Q: How does a small helical protein grip a site where greasy side chains lie among charged ones? The target is a nucleotidyltransferase domain-containing protein from Actinomycetota, and the binder is a 66-residue minibinder.

Target sequence: MNPQQVIARRRAEQAALIARAERFAQTLAGELGVDAVVVFGSVARGDFNDCSDIDVLVVAEHLPQRALDRFAVLGDPPDPVRPVAWTPAEWRHERRRANPIAVEALEHGVWLQGPPQALDVSPDG

Starting binder: SEVERVARLLDELMEEAYANFNLIDEVERILREEIAKLPPDDPDVIRLRNRTRWRISNLRKVKLMQ

A: It has to cover the nonpolar patches without stranding charges away from water or a partner. Every structure and outcome here is computed, not measured. The starting binder lays its third helix across target F71, P83 and V84, while its first helix meets target L68. Each round mutates the current lead and is compared with it.

Q: Round 1 is Q66W, at the binder's tip, where the backbone hydrogen-bonds to target R97. What happens?

A: The variant ranks lower. The backbone bond persists and salt bridges to target D76 appear elsewhere, but tryptophan finds no new partner. It may simply leave a large ring exposed.

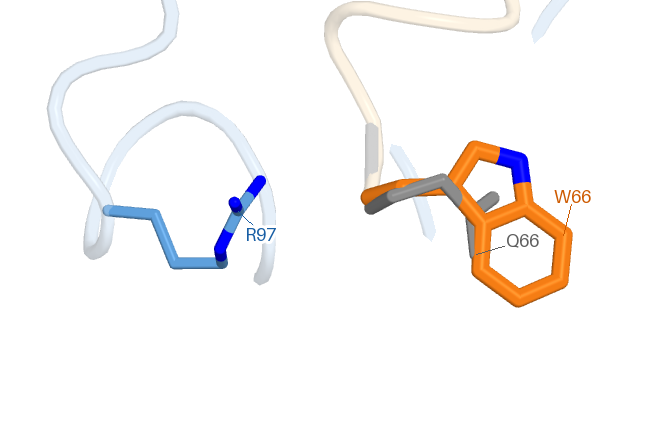
Q66W beside target R97, with the old side chain gray, the new one orange and target residues blue. Throughout, dashed lines are the polar contacts of just the one model drawn; a bond that most other predictions lack is treated as absent in the text.

Q: Round 2 is D11A. This first-helix aspartate has no steady contact with the target.

A: It ranks higher and becomes the current lead. Alanine makes no steady contact either, so the interface offers no explanation. Its greater tendency to form helices may help the binder's own fold.

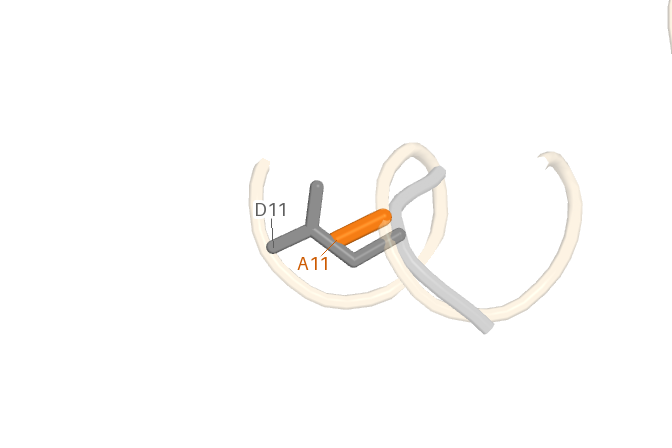
D11A, with no target residue near enough to draw.

Q: In round 3, N58Y replaces a third-helix asparagine that lies against target F71 and V84 and hydrogen-bonds to the P83 backbone.

A: The ranking hardly moves, so the lead stays. Tyrosine touches target A67, F71, P83 and V84 but gives up the hydrogen bond, and binder M65 loses a backbone bond to target R97. Gains and losses may cancel.

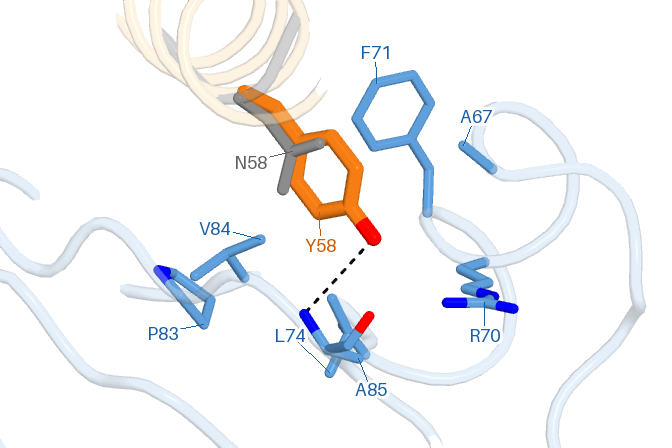
N58Y among target A67, F71, P83 and V84.

Q: Round 4 pairs K61M with M65H. Binder K61 runs along target F40, V84 and I101 and forms a salt bridge with D55. Binder M65 rests against target W86, E90 and E94, its backbone bonded to R97.

A: The pair ranks far lower, and the binder can no longer be placed reliably. Losing the lysine's charge or the methionine's flexible reach could be responsible; this round cannot separate them.

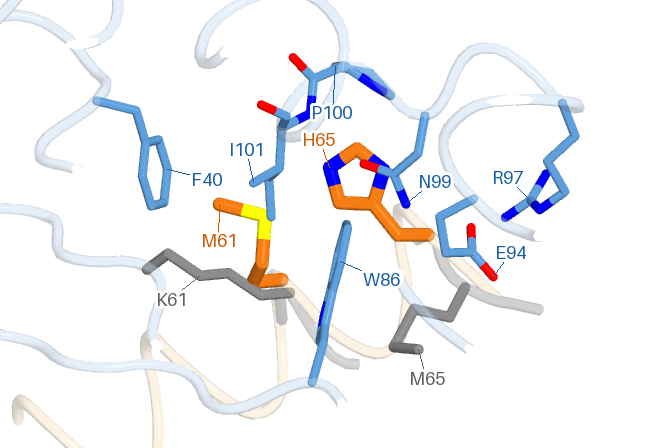
K61M and M65H laid onto the earlier pose, near target F40, W86, E94 and I101.

Q: What about W54D in round 5? This third-helix tryptophan touches target F71, L74, P77, R82 and P83, and hydrogen-bonds to the P83 backbone.

A: It is predicted to destabilize the complex severely, leaving no dependable binding arrangement. A short, charged aspartate presumably cannot fill a mostly nonpolar hollow, and burying it would cost its surrounding water.

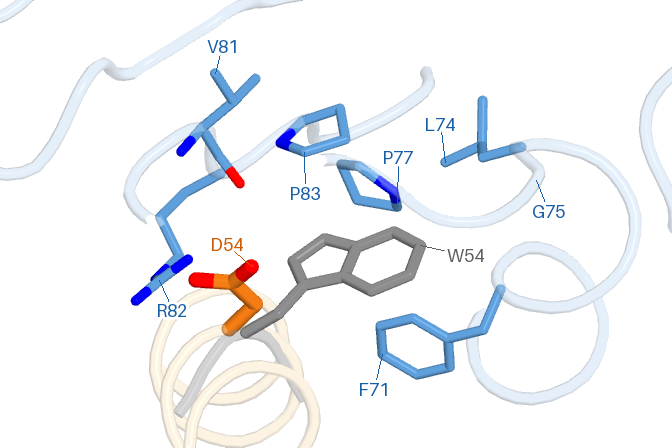
W54D laid onto the earlier pose, among target F71, L74, P77, R82 and P83.

Q: Round 6 combines Y18D and R55Y. Binder Y18, in the first helix, leans on target L68, and binder R55, in the third, on target F71.

A: Together they rank much lower. Both new residues keep those contacts, and the aspartate adds a salt bridge to target R66, while binder N50 loses its hydrogen bonds to target P77 and R82. The new bridge apparently cannot compensate, though neither mutation can be blamed alone.

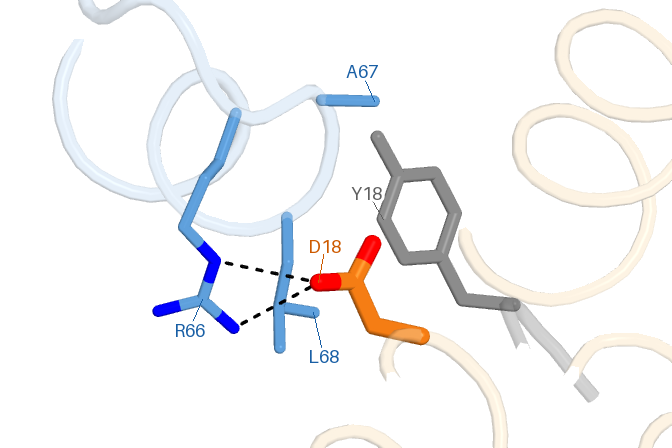
Y18D beside target R66, A67 and L68.

Q: Round 7 changes that tyrosine over target L68 by itself, as Y18K.

A: The ranking falls steeply, and the prediction settles on no trustworthy complex. Lysine probably covers the leucine less well than a flat ring does, and its positive charge would sit near target R66.

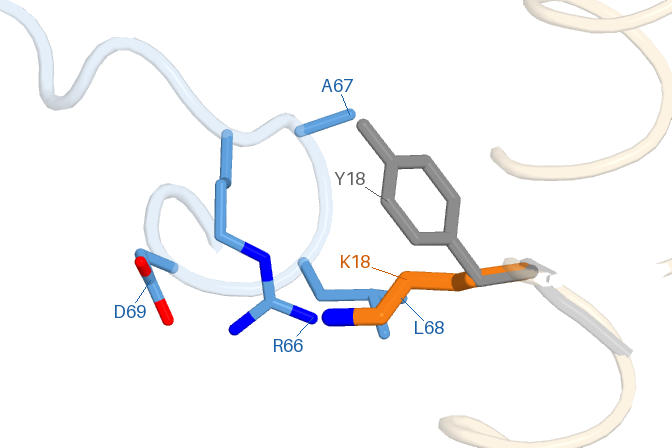
Y18K laid onto the earlier pose, near target R66, A67, L68 and D69.

Q: Round 8 is N50S. This third-helix asparagine touches target D79 and hydrogen-bonds to R82 and the P77 backbone.

A: It ranks about level, and the lead is unchanged. Serine stays against target D79 and hydrogen-bonds to it instead, so the original bonds seem replaceable.

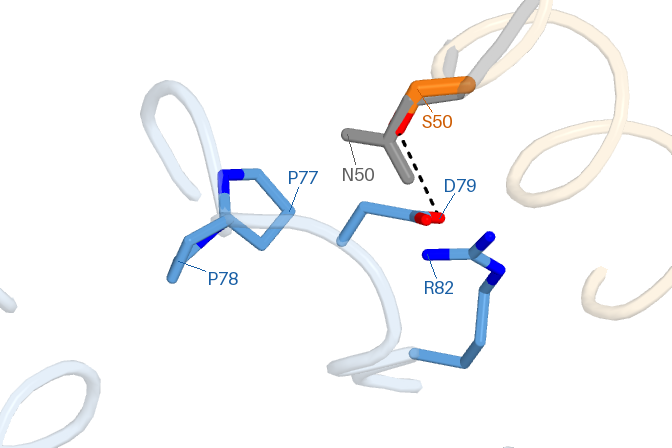
N50S near target P77, P78, D79 and R82.

Q: How does M65L fare in round 9, given the methionine's contacts with target W86, E90, E94 and R97?

A: Strong destabilization is predicted. Leucine keeps target W86, E94 and the backbone bond to R97 but misses E90, and binder N50 loses its bond to the P77 backbone. A shorter, branched chain may fit poorly here, although these modest changes hardly explain so large a drop.

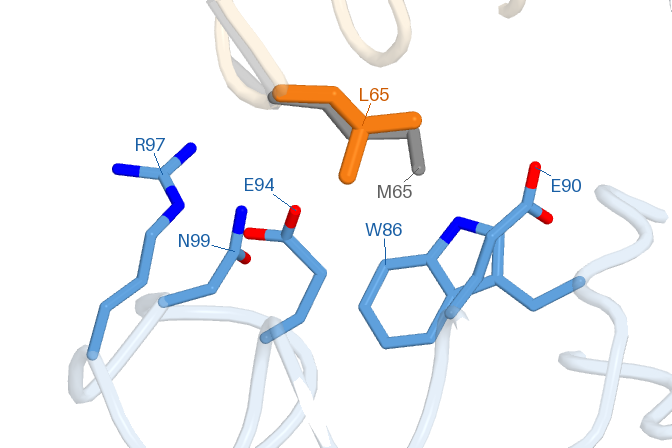
M65L among target W86, E90, E94 and R97.

Q: Round 10 is N50G, removing the side chain that meets target P77, D79 and R82.

A: The ranking is essentially unchanged, and glycine is not adopted. It only grazes target D79, while binder R53 settles against target R82 and binder M65 loses its bond to target R97. As with serine, the asparagine's hydrogen bonds look dispensable.

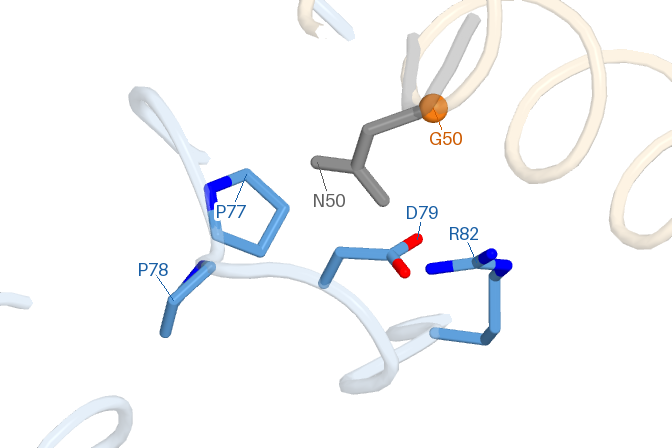
N50G near target P77, P78, D79 and R82.

Q: Round 11 brings S57Q and L59Q, both in the third helix. The serine just brushes target D53 and R82, and the leucine is at the fringe of target L68.

A: This variant ranks far lower, with no reliable placement on the target. Glutamine might crowd the interface at binder position 57, or weaken the binder's nonpolar packing at 59. Either or both could matter.

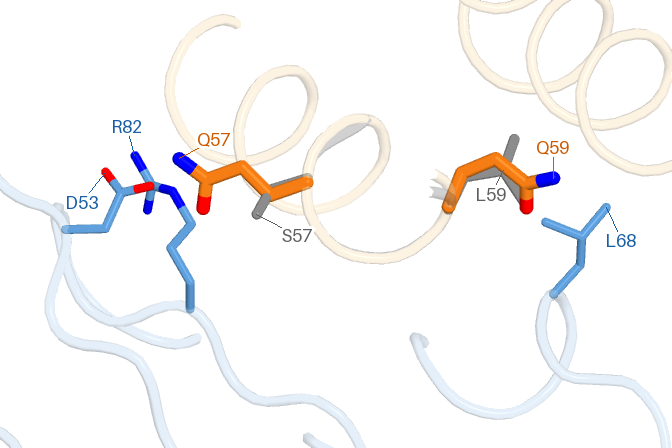
S57Q and L59Q laid onto the earlier pose, near target D53, L68 and R82.

Q: Round 12 tries N58V, at the asparagine that touches target F71 and V84 and bonds to the P83 backbone.

A: Valine is predicted to stabilize the complex and joins D11A in the current lead. It keeps target F71 and V84 without the hydrogen bond, and binder R51 gains a salt bridge to target D76. A compact nonpolar group seems to suit this patch, where tyrosine's extra bulk brings no net benefit.

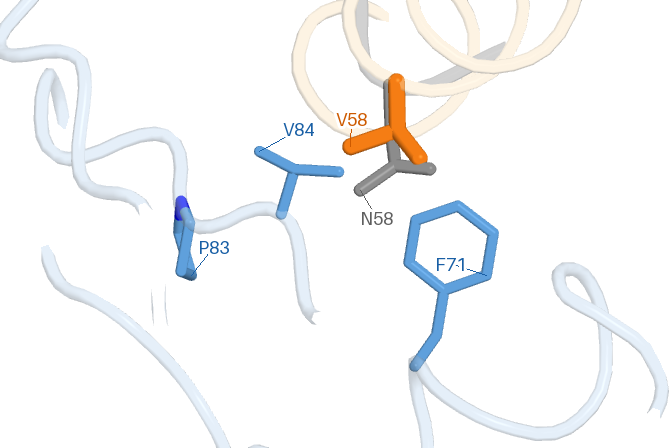
N58V against target F71, P83 and V84.

Q: Round 13 is L64W, near the end of the third helix, where the backbone hydrogen-bonds to target R97.

A: That ranks lower. The backbone bond survives, but the ring adds no steady contact, suggesting that it is larger than this spot can use.

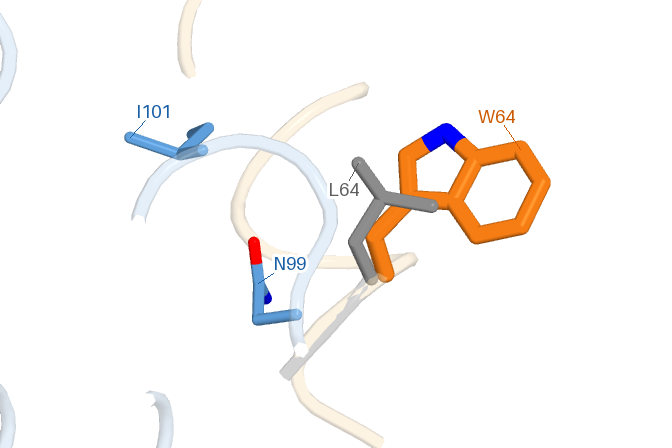
L64W near target N99 and I101.

Q: Round 14 joins Y18F and K61E. The tyrosine covers target L68; the lysine spans target F40, V84 and I101 and pairs with D55.

A: A large destabilization is predicted. Phenylalanine still covers target L68. Glutamate touches target I101 and hydrogen-bonds to N99, but loses F40, V84 and the salt bridge. Despite new polar contacts elsewhere, binder M14 leaves target L68 and binder W54 leaves target L74. Reversing the charge near target D55 is the likelier cause, though neither mutation is tested alone.

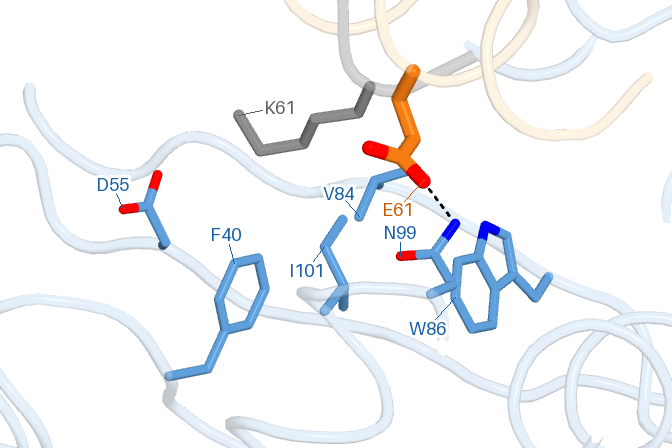
K61E among target F40, D55, V84, N99 and I101.

Q: Round 15 has E26R and V62L. The second-helix glutamate makes no steady target contact, and the third-helix valine touches target A67.

A: The pair ranks higher, and both enter the current lead. Arginine also lacks a steady contact, while leucine keeps target A67. Binder M14 now reaches target F71 and binder S57 meets target R82, as binder E15 slips off target L68. The longer leucine may seat the helices better, but the charge change could also contribute.

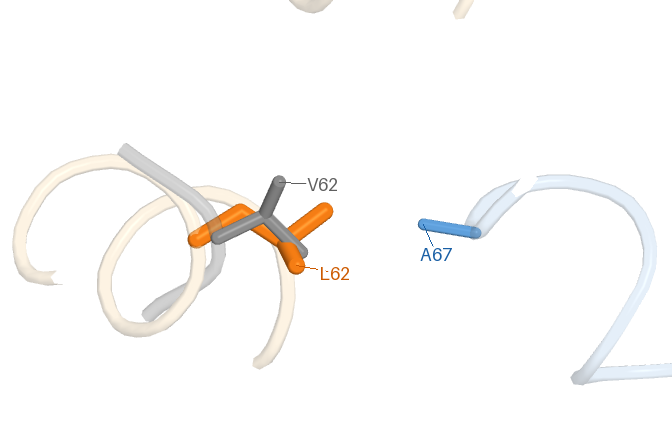
V62L beside target A67.

Q: In round 16, R55W replaces the binder arginine lying against target F71.

A: The variant ranks below the lead. Tryptophan touches the same phenylalanine, and binder E15 regains target L68, so the contacts do not explain the decline. Arginine may be better at covering the ring's edge while keeping its tip in water.

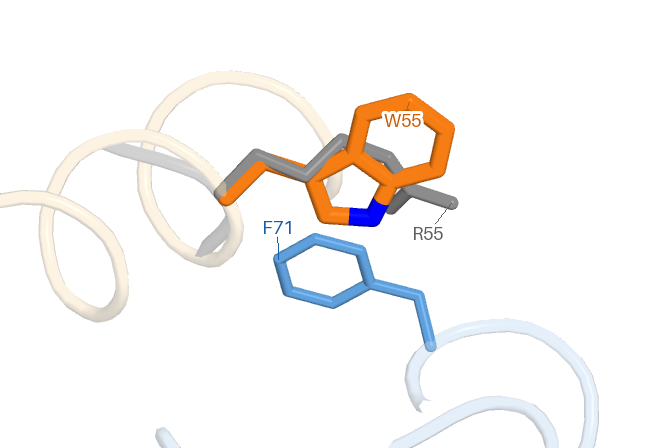
R55W beside target F71.

Q: Round 17 is L64N. In the current lead, this leucine touches target I101, and its backbone bonds to target R97 and N99.

A: Asparagine is predicted to destabilize the complex. It loses target I101 and only skims R97 and N99. Binder M65 gains a backbone bond to target R97 but loses E90, and binder S57 leaves target R82. Considering tryptophan too, a medium nonpolar side chain seems to seat this helix end best.

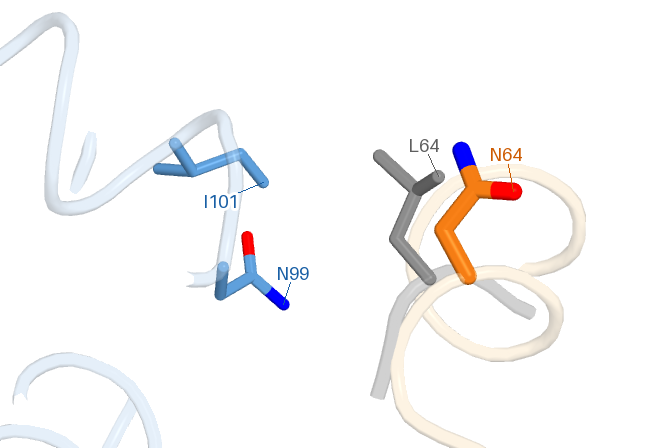
L64N near target N99 and I101.

Q: Round 18 is Y18H, where the tyrosine now touches both target A67 and L68.

A: The two rank about equally, so tyrosine stays. Histidine keeps target L68 but not A67, and binder M65 gains a backbone bond to target R97. A smaller ring apparently suffices, whereas lysine does not.

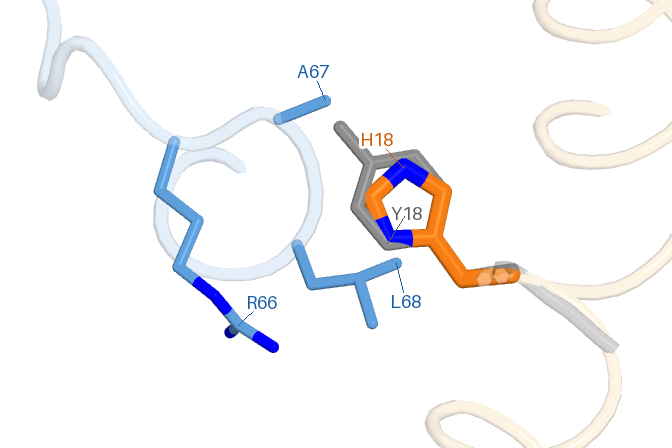
Y18H beside target R66, A67 and L68.

Q: Which design comes out best overall?

A: The lead from round 15, carrying D11A, E26R, N58V and V62L. It ranks far higher than the start, with a confidently predicted interface.

Final binder: SEVERVARLLAELMEEAYANFNLIDRVERILREEIAKLPPDDPDVIRLRNRTRWRISVLRKLKLMQ

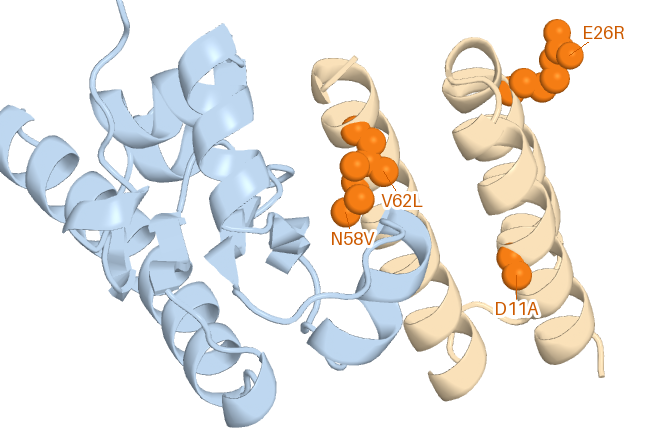
The whole final complex, with the target pale blue, the binder pale orange and side chains that differ from the start as orange spheres.

Q: What does this target want from a binder?

A: The predictions favor a nonpolar center on the third helix: binder W54 in the hollow around target F71, L74 and P83, and a compact V58 against target F71 and V84. Further along, they favor medium nonpolar L64 by target I101 and flexible M65 by target W86. Binder K61 offers a greasy stem and a positive tip for target D55, and L62 covers target A67, though both are judged only from paired mutations. Binder position 18 seems to need a ring over target L68, and position 55 does best as arginine. Position 50 tolerates smaller residues, and alanine helps at 11, away from the interface.

The predictions disfavor aspartate at binder position 54, lysine at 18, asparagine at 64, leucine at 65, and tryptophan at 55, 64 or 66. Paired mutations also caution against removing the positive charge at 61 or placing glutamines at 57 and 59 together.